Mutating a nanobody against an Lrp/AsnC family regulator

The starting design was a 113-residue nanobody set against an Lrp/AsnC family transcriptional regulator from Thalassovita, possibly a single domain of that protein. Every structure and binding outcome here was computed, with no experimental measurement behind it. Residues are numbered sequentially along each chain, not by an antibody scheme.

Target sequence: MTTCVFVQIRCKPGTTYRVAEDITLREIHSELYSTSGDYDLLMKLYIPSDQDVGKFINDHLLDIPGIERSLTTLTFKAF

Starting nanobody: DVQLVESGGGLVQPGGSLRLSCAASESISGVLLMAWYRQGPGEQRELVAVIFLTGRISYADSVKGRFTISRDNAKNMVYLLMSNLRPEDTAVYYCNRGRNAPWGQGTQVTVSS

Structure prediction before any mutation:
């Protein structure tokens, strides 16, 4: 069983496409978009339910050069 | 539905070369990435090479310096030039737009002494 999670990612100026490529090479996401506003990327992913979501994001995403901060949104029910 | 047809596989001796081809049924000029994957006997499918729309290329460590990915947008083709082949390169090779897209039949590469 997996949990659907959205992560908004803010990147250092000029690094957004490189960060997006690095995420893609890790093959952890189901969808990835560039966005307007305070964040630069929106990622959708599925995390095994027996794993700590915060630790998963920290271990698999946040070491990518260029990421300044992230905001993780858990989901509970899809309609 | 984009169809991808792999070809160019075969039997080759260690140290040999092959060029794999991937023909796409629709234009690939706007596609974010094209990639080659491979699956050896009893193994999971692994990413071998990626070419991004930006022109950035990435290779798995096991094939760096031996394999070259390229794309020809005019011919709607993606290629994988494989050099200095080793028995561990034996696998079915697939091209794809990413792991979550539908897979083709692949092309078998066998490296045997």
């Amino acid at each position: 069983m997996t949990t659907c999670v959205f992560v908004q990612i803010r990147c250092k100026p000029g690094t957004t496409y490189r960060v997006a490529e690095d995420i893609t090479l890790r093959e952890i996401h189901s969808e990835l978009y560039s966005t307007s506003g305070d964040y630069d990327l929106l990622m959708k992913l599925y995390i095994p339910s027996d794993q700590d979501v915060g630790k998963f994001i920290n271990d698999h995403l946040l070491d990518i050069p260029g990421i300044e901060r992230s905001l993780t949104t858990l989901t509970f029910k899809a309609f | 539905d984009v169809q991808l047809v792999e070809s160019g596989g075969g039997l080759v001796q260690p140290g040999g070369s092959l060029r794999l081809s991937c023909a796409a049924s629709e234009s690939i000029s706007g596609v974010l990435l094209m990639a080659w994957y491979r699956q050896g006997p009893g193994e999971q499918r692994e990413l071998v090479a990626v070419i991004f729309l930006t022109g950035r290329i990435s290779y798995a460590d096991s094939v760096k310096g031996r394999f070259t990915i390229s794309r020809d947008n005019a011919k709607n083709m993606v290629y994988l030039l494989m050099s200095n082949l080793r028995p561990e390169d034996t696998a079915v090779y697939y091209c794809n737009r990413g792991r979550n897209a539908p897979w083709g039949q692949g092309t078998q590469v066998t490296v045997s002494s």

The nanobody sat with CDR2 against a target helix. Its Phe52 lay across the target's Glu21, Thr24 and Leu25, Thr54 hydrogen-bonded to Glu21, and Ser58 rested on Leu25. Its Arg56 formed salt bridges with Glu21 and Asp22 while lying against the like-charged Arg18. From CDR3, Arg99 paired with Glu27 in a target loop. All mutations below were made in the nanobody.

The first mutant, T54Y+R56H, replaced the threonine bonded to Glu21 and the arginine bridging Glu21 and Asp22. Versus the starting design, it was predicted to bind worse. It could not be placed reliably on the target. Tyrosine's bulk or histidine's shorter reach and weaker charge could have been responsible.

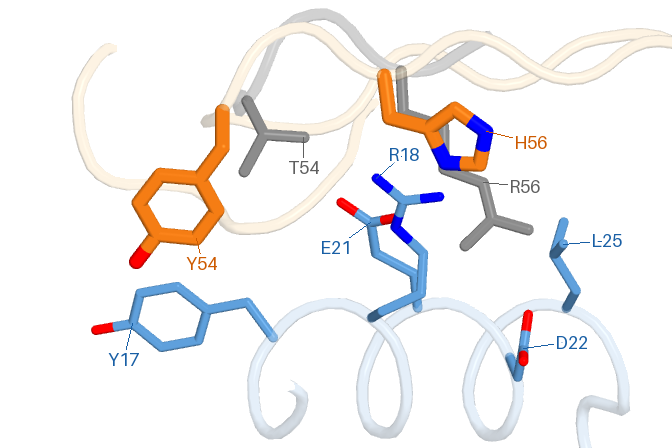
R56H and T54Y beside the target's Arg18, Glu21 and Asp22, with old side chains gray, new ones orange and target residues blue. Here and below, any dashes link polar atoms that lie close in one sampled model; the text follows the consensus of the predictions, so the two can differ.

R56G removed that arginine's side chain and changed nothing else. This mutant was also a worse predicted binder than the starting design, and had no dependable binding position. The salt bridges were probably worth more than any repulsion from Arg18, although glycine may also have loosened the loop.

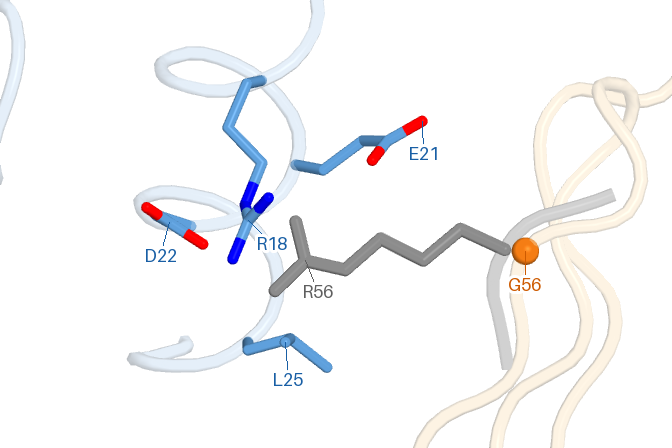
R56G laid onto the earlier design's pose, near the target's Arg18, Glu21 and Asp22.

V50T+T54S changed a valine that grazed the target's Leu25 and the threonine bonded to Glu21. With these mutations applied, predicted binding went up, making this the best design so far. Thr50 settled against Leu25, and Ser54 kept the hydrogen bond. Closer packing at 50 or a less crowded hydroxyl at 54 may have helped, but the two were not separated.

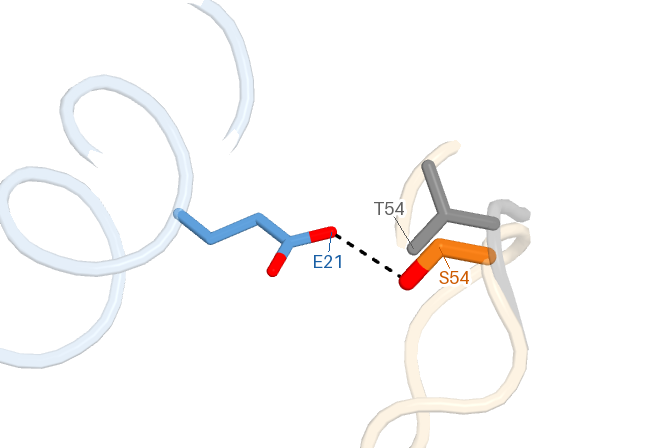
T54S beside the target's Glu21.

F52Y+N100D added a hydroxyl to the ring covering Glu21, Thr24 and Leu25, and made an acid of the asparagine bonded to the backbone of the target's His29. Binding was expected to fall far below that of the best design so far. No trustworthy pose emerged. Burying a hydroxyl can be costly, as can bringing negative charge to an acidic surface.

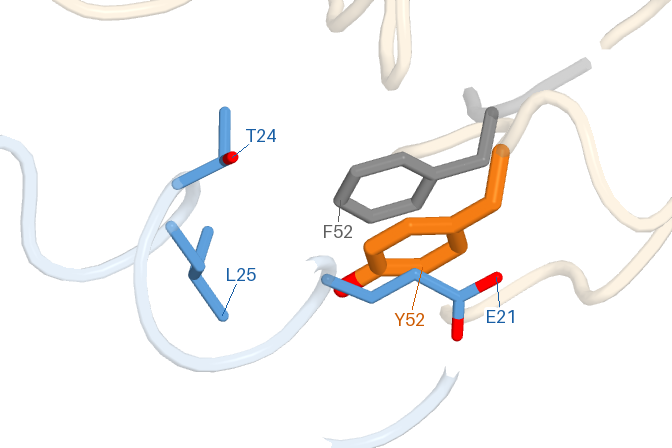
F52Y against the target's Glu21, Thr24 and Leu25.

L33H+N100D combined the same change at the His29 contact with replacement of a CDR1 leucine resting on the target's Thr24. Versus the best design so far, it was predicted to bind about equally well, and it was not kept. His33 still met Thr24, while Asp100 sat near the like-charged Glu31. Arg99 took over the bond to the His29 backbone but lost its Glu27 salt bridge. Since Asp100 was tolerated here, Tyr52 became the likelier cause of the previous loss.

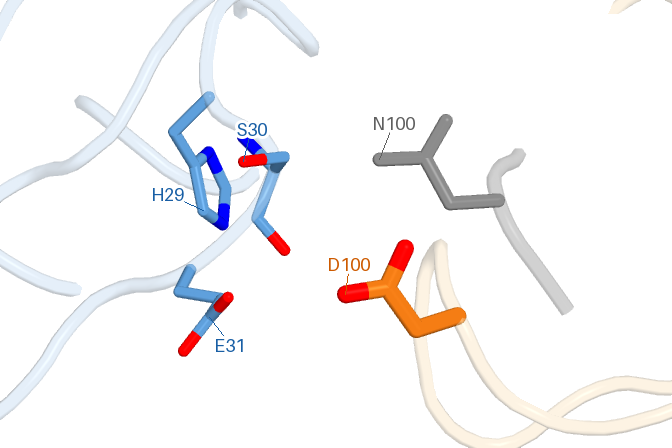
N100D near the target's His29, Ser30 and Glu31.

F52T+R56T put threonines in place of the ring on the helix and the arginine bridging Glu21 and Asp22. The result was a worse predicted binder than the best design so far. Its position was uncertain, plausibly because threonine offers neither a broad face nor a charge.

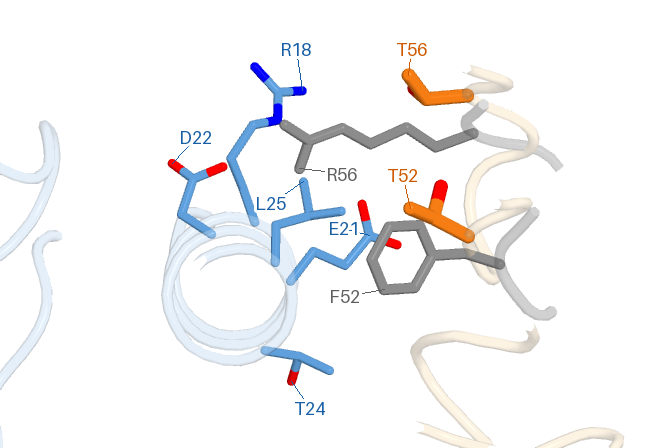
F52T and R56T facing the target's Arg18, Glu21, Asp22, Thr24 and Leu25.

L33S shrank the leucine lying against Thr24. With this mutation, predicted binding went up, and it was carried forward. Ser33 only brushed Thr24, so added contact did not explain the gain. A small residue may have let its neighbours settle better.

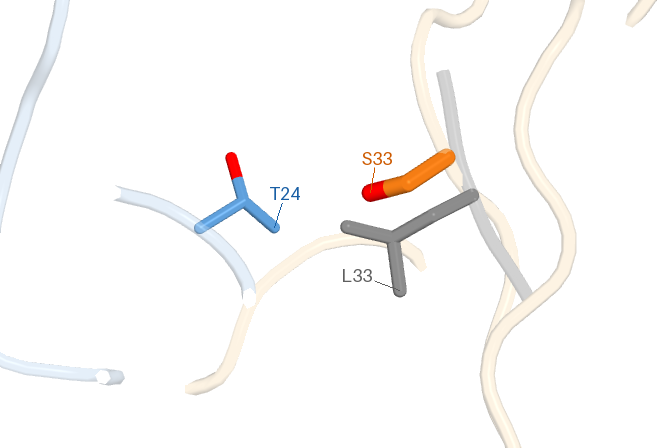
L33S beside the target's Thr24.

F52L+R56L substituted leucine for both the ring over Glu21, Thr24 and Leu25 and the arginine paired with Glu21 and Asp22. Binding was expected to drop sharply relative to the best design so far. The complex had no reliable arrangement, suggesting that hydrophobicity alone could not replace ring shape and positive charge together.

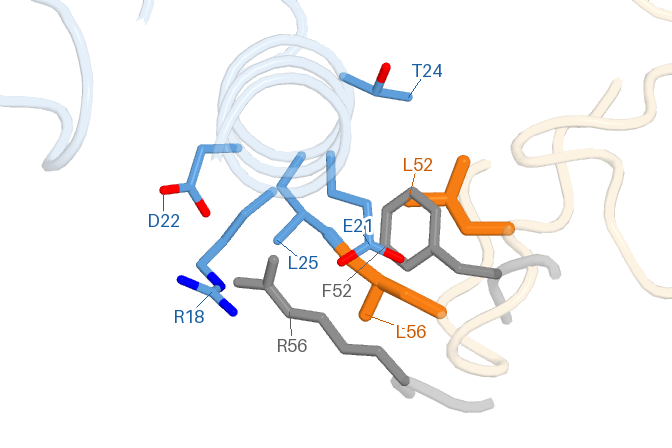
F52L and R56L near the target's Arg18, Glu21, Asp22, Thr24 and Leu25.

T50S+S58Y altered two residues that leaned on the target's Leu25. Versus the best design so far, the mutant was predicted to bind about as well, and it was set aside. Ser50 kept only a faint touch on Leu25, Tyr58 lay against it, and the nanobody's framework Tyr37 gained packing with Glu27. Either the changes offset each other or neither mattered much.

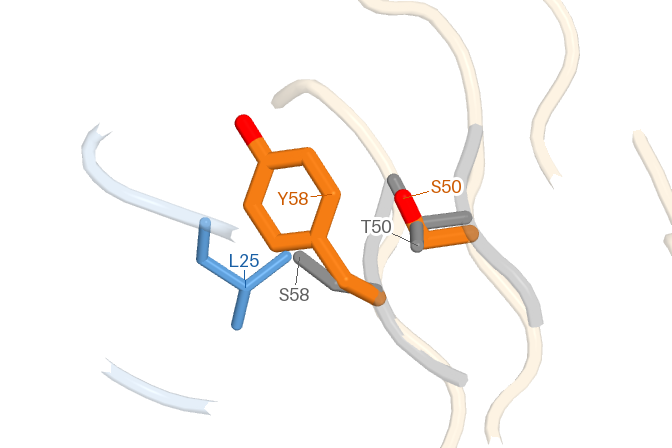
S58Y and T50S around the target's Leu25.

T50V+S54T restored the starting residues at the Leu25 contact and the Glu21 hydrogen bond. It was a worse predicted binder than the best design so far. Thr54 still bonded to Glu21, but Val50 scarcely reached Leu25, and Tyr37 lost a hydrogen bond to Glu27. This supported the earlier gain from the pair, again without showing which member mattered.

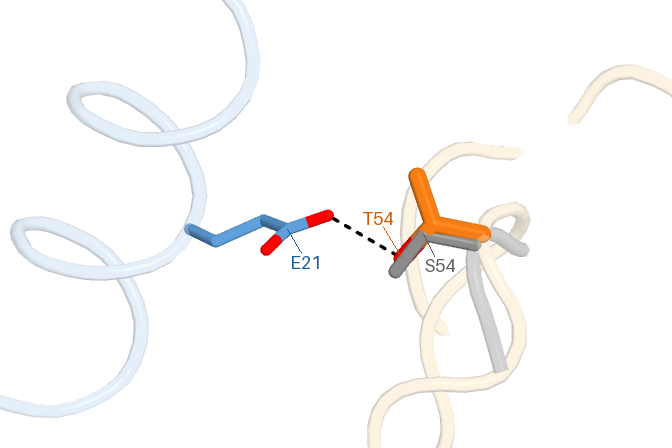
S54T beside the target's Glu21.

R56K+S58P exchanged the arginine bridging Glu21 and Asp22 for lysine, and the serine on Leu25 for proline. With both applied, predicted binding went down steeply. Lys56 kept the salt bridges but not the packing against Arg18 and Glu21. Pro58 touched Leu25, Thr50 no longer did, and the nanobody's Leu32 moved against Glu21. Charge alone may have been insufficient, or proline may have distorted the backbone.

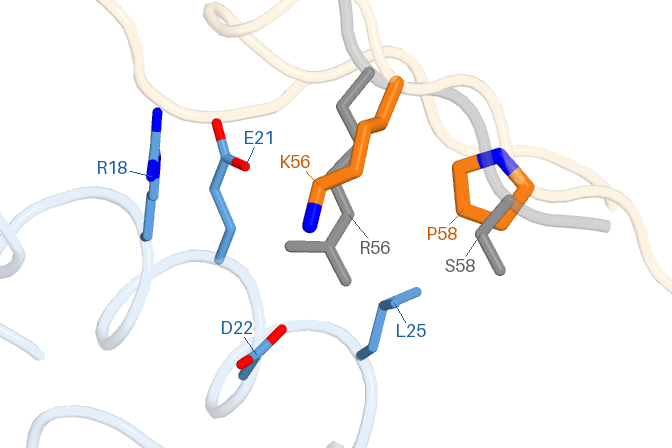
R56K and S58P near the target's Arg18, Glu21, Asp22 and Leu25.

S33N+F52Y enlarged the serine skimming Thr24 and again hydroxylated the ring on the helix. Binding was expected to decrease greatly relative to the best design so far. As with the other Tyr52 mutant, no credible pose was found. The hydroxyl was the common suspect, though Asn33 could have contributed.

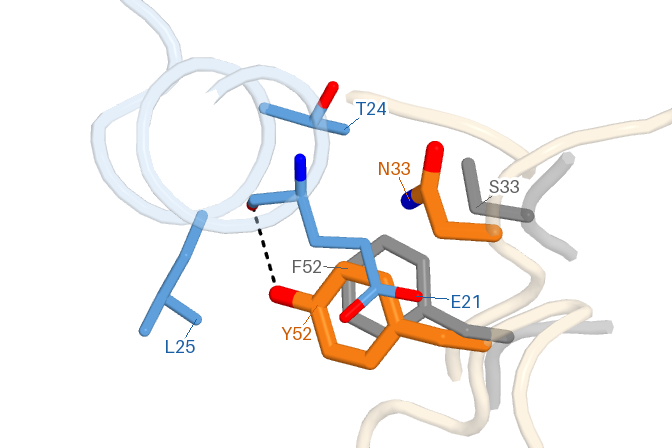
F52Y and S33N by the target's Glu21, Thr24 and Leu25.

S58Y alone replaced the serine resting on Leu25. Versus the best design so far, it was predicted to bind equally well, and serine stayed. Tyr58 met the same leucine, so there seemed to be room for a ring but no reward. By inference, T50S had also made little difference.

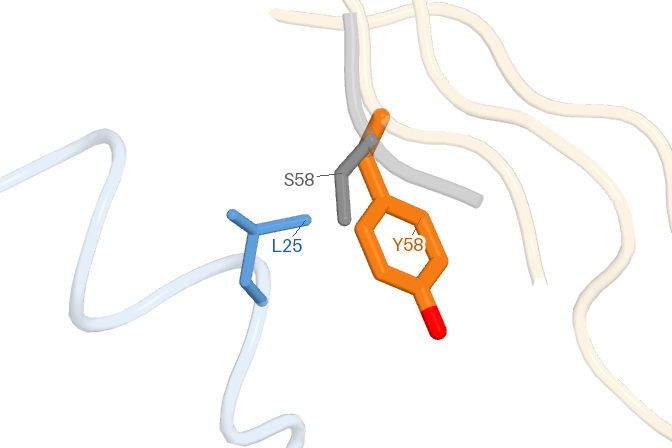
S58Y against the target's Leu25.

L32W enlarged a CDR1 leucine that only lightly touched the target's Tyr17, Ala20, Glu21 and Thr24. The mutant was a better predicted binder than the best design so far and took its place. Trp32 lay firmly against Tyr17, Ala20 and Glu21 and hydrogen-bonded to Thr24, while Tyr37 gained packing with Glu27. The indole probably filled space beside the small alanine while offering its NH to the threonine.

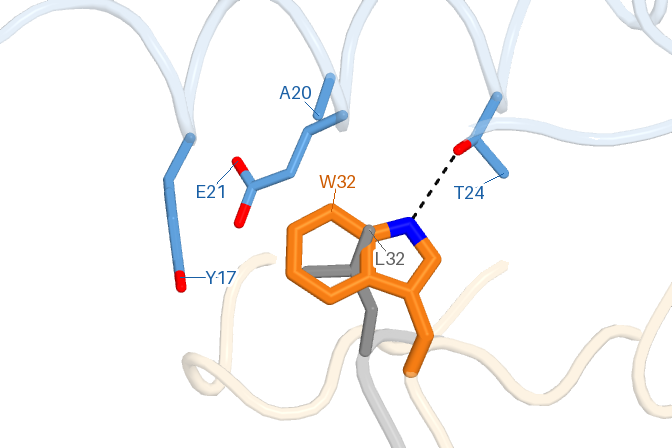
L32W against the target's Tyr17, Ala20, Glu21 and Thr24.

F52I+S58V placed branched aliphatic residues at the ring's site on the helix and the serine's site on Leu25. With these mutations, predicted binding went far down. Both new residues kept the old partners and Arg56 reached Leu25, but Arg99 lost a hydrogen bond to the Glu27 backbone. The contacts explained little of so large a loss, and isoleucine may simply have fitted less closely than a flat ring.

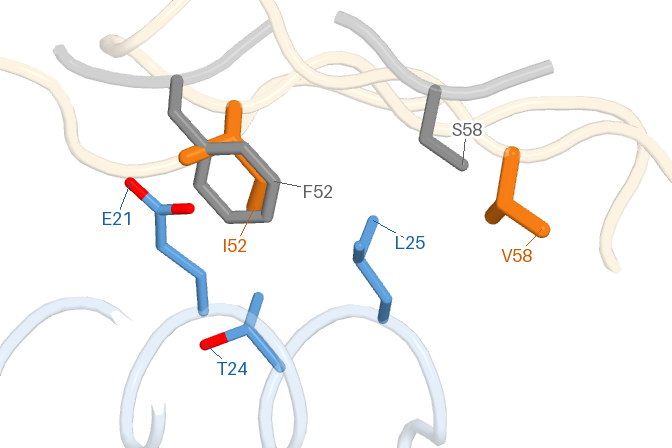
F52I and S58V against the target's Glu21, Thr24 and Leu25.

F52N changed only the ring covering Glu21, Thr24 and Leu25. Binding was expected to decrease sharply relative to the best design so far, and the mutant could not be positioned with confidence. This isolated the importance of position 52, where a small polar amide presumably left the helix surface poorly covered.

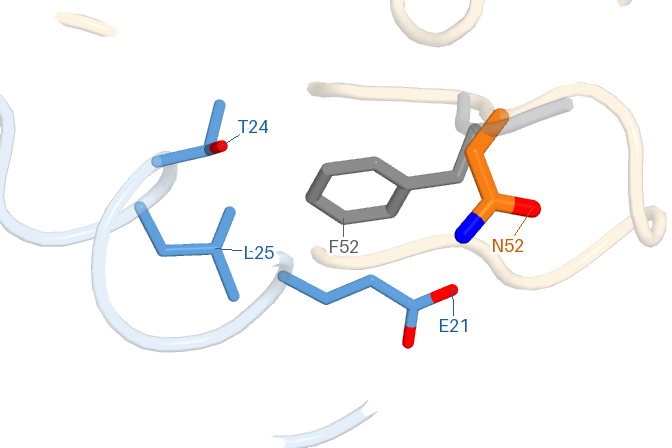
F52N laid onto the earlier design's pose, near the target's Glu21, Thr24 and Leu25.

M34L+L53M changed a CDR1 and a CDR2 residue, neither in steady contact with the target. Versus the best design so far, it was predicted to bind better, and both mutations were kept. The new residues also stayed clear of the target. Asn100 regained its hydrogen bond to the His29 backbone, and Arg99 lost its bond to the Glu27 backbone. The contacts gave no clear explanation, though an indirect effect on loop shape was possible.

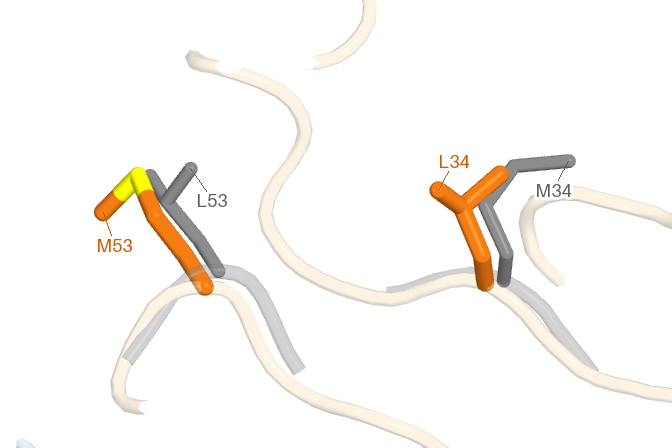
M34L and L53M, with no target residue close enough to be drawn.

W32F+F52L reduced the tryptophan spanning Tyr17 to Thr24 and the phenylalanine over Glu21, Thr24 and Leu25. It was a far worse predicted binder than the best design so far. Phe32 met Ala20, Glu21 and Thr24 but lost Tyr17 and the hydrogen bond. Leu52 kept its partners, Arg56 reached Leu25, and Asn100 let go of His29. Thinner coverage of the helix at either position could have caused the drop.

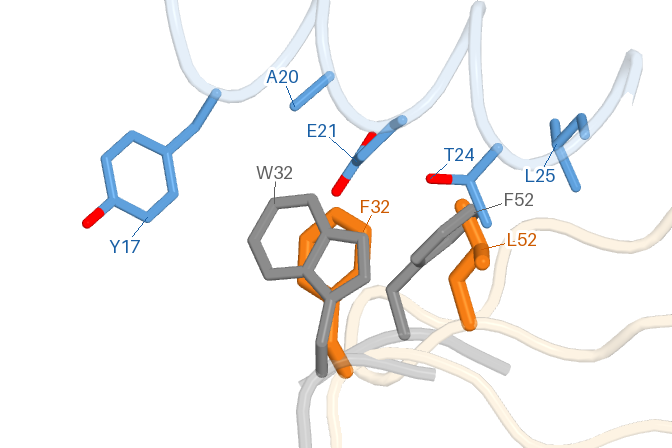
W32F and F52L along the target's Tyr17, Ala20, Glu21, Thr24 and Leu25.

F52S+R99N replaced the ring on the helix and the arginine that lay against and paired with Glu27. With both applied, predicted binding went down greatly. No convincing pose remained, probably because the helix and loop contacts were weakened together, so the cost of R99N itself stayed unknown.

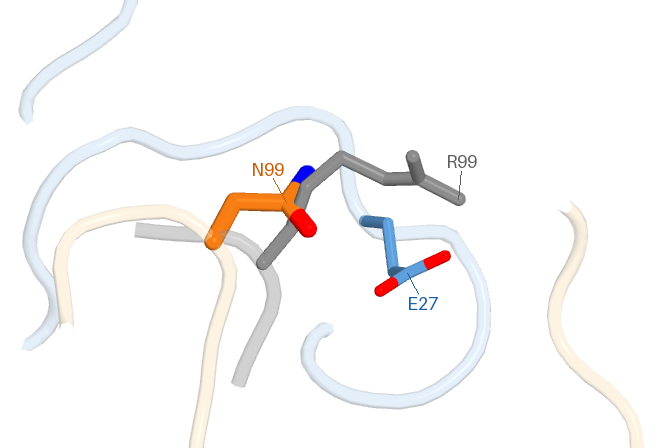
R99N laid onto the earlier design's pose, near the target's Glu27.

The best design overall carried L32W+L33S+M34L+V50T+L53M+T54S. It was predicted to bind far better than the starting design, with a confidently modelled interface.

Final nanobody: DVQLVESGGGLVQPGGSLRLSCAASESISGVWSLAWYRQGPGEQRELVATIFMSGRISYADSVKGRFTISRDNAKNMVYLLMSNLRPEDTAVYYCNRGRNAPWGQGTQVTVSS

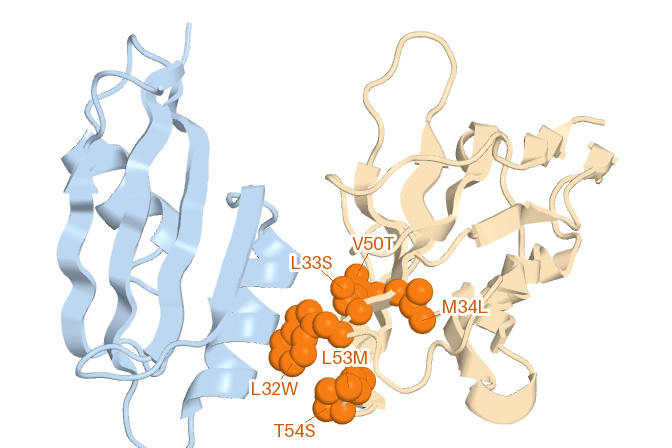
The whole final complex, with the target pale blue, the nanobody pale orange and side chains that differ from the start as orange spheres.

For this target, the predictions favored aromatic cover on the helix with positive charge at its acidic residues. In the nanobody, that meant Trp32 against the target's Tyr17, Ala20, Glu21 and Thr24, Phe52 over Glu21, Thr24 and Leu25, and Arg56 reaching Glu21 and Asp22. Small hydroxyl-bearing residues suited the surroundings: serine at 33 and, as a pair, Thr50 on Leu25 and Ser54 bonded to Glu21. Position 58 accepted serine or tyrosine, and Leu34 with Met53 appeared to help indirectly. At the target's loop, Tyr37, Leu47 and Arg99 gathered around Glu27 and Asn100 bonded to the His29 backbone, though their individual worth was not established.

The predictions argued most consistently against replacing Phe52 or Arg56. Every mutant that did so fared worse, even with conservative substitutions, although only F52N and R56G were tried alone. Phenylalanine at 32 and proline or valine at 58 appeared only in such mutants, so they warrant caution without being ruled out.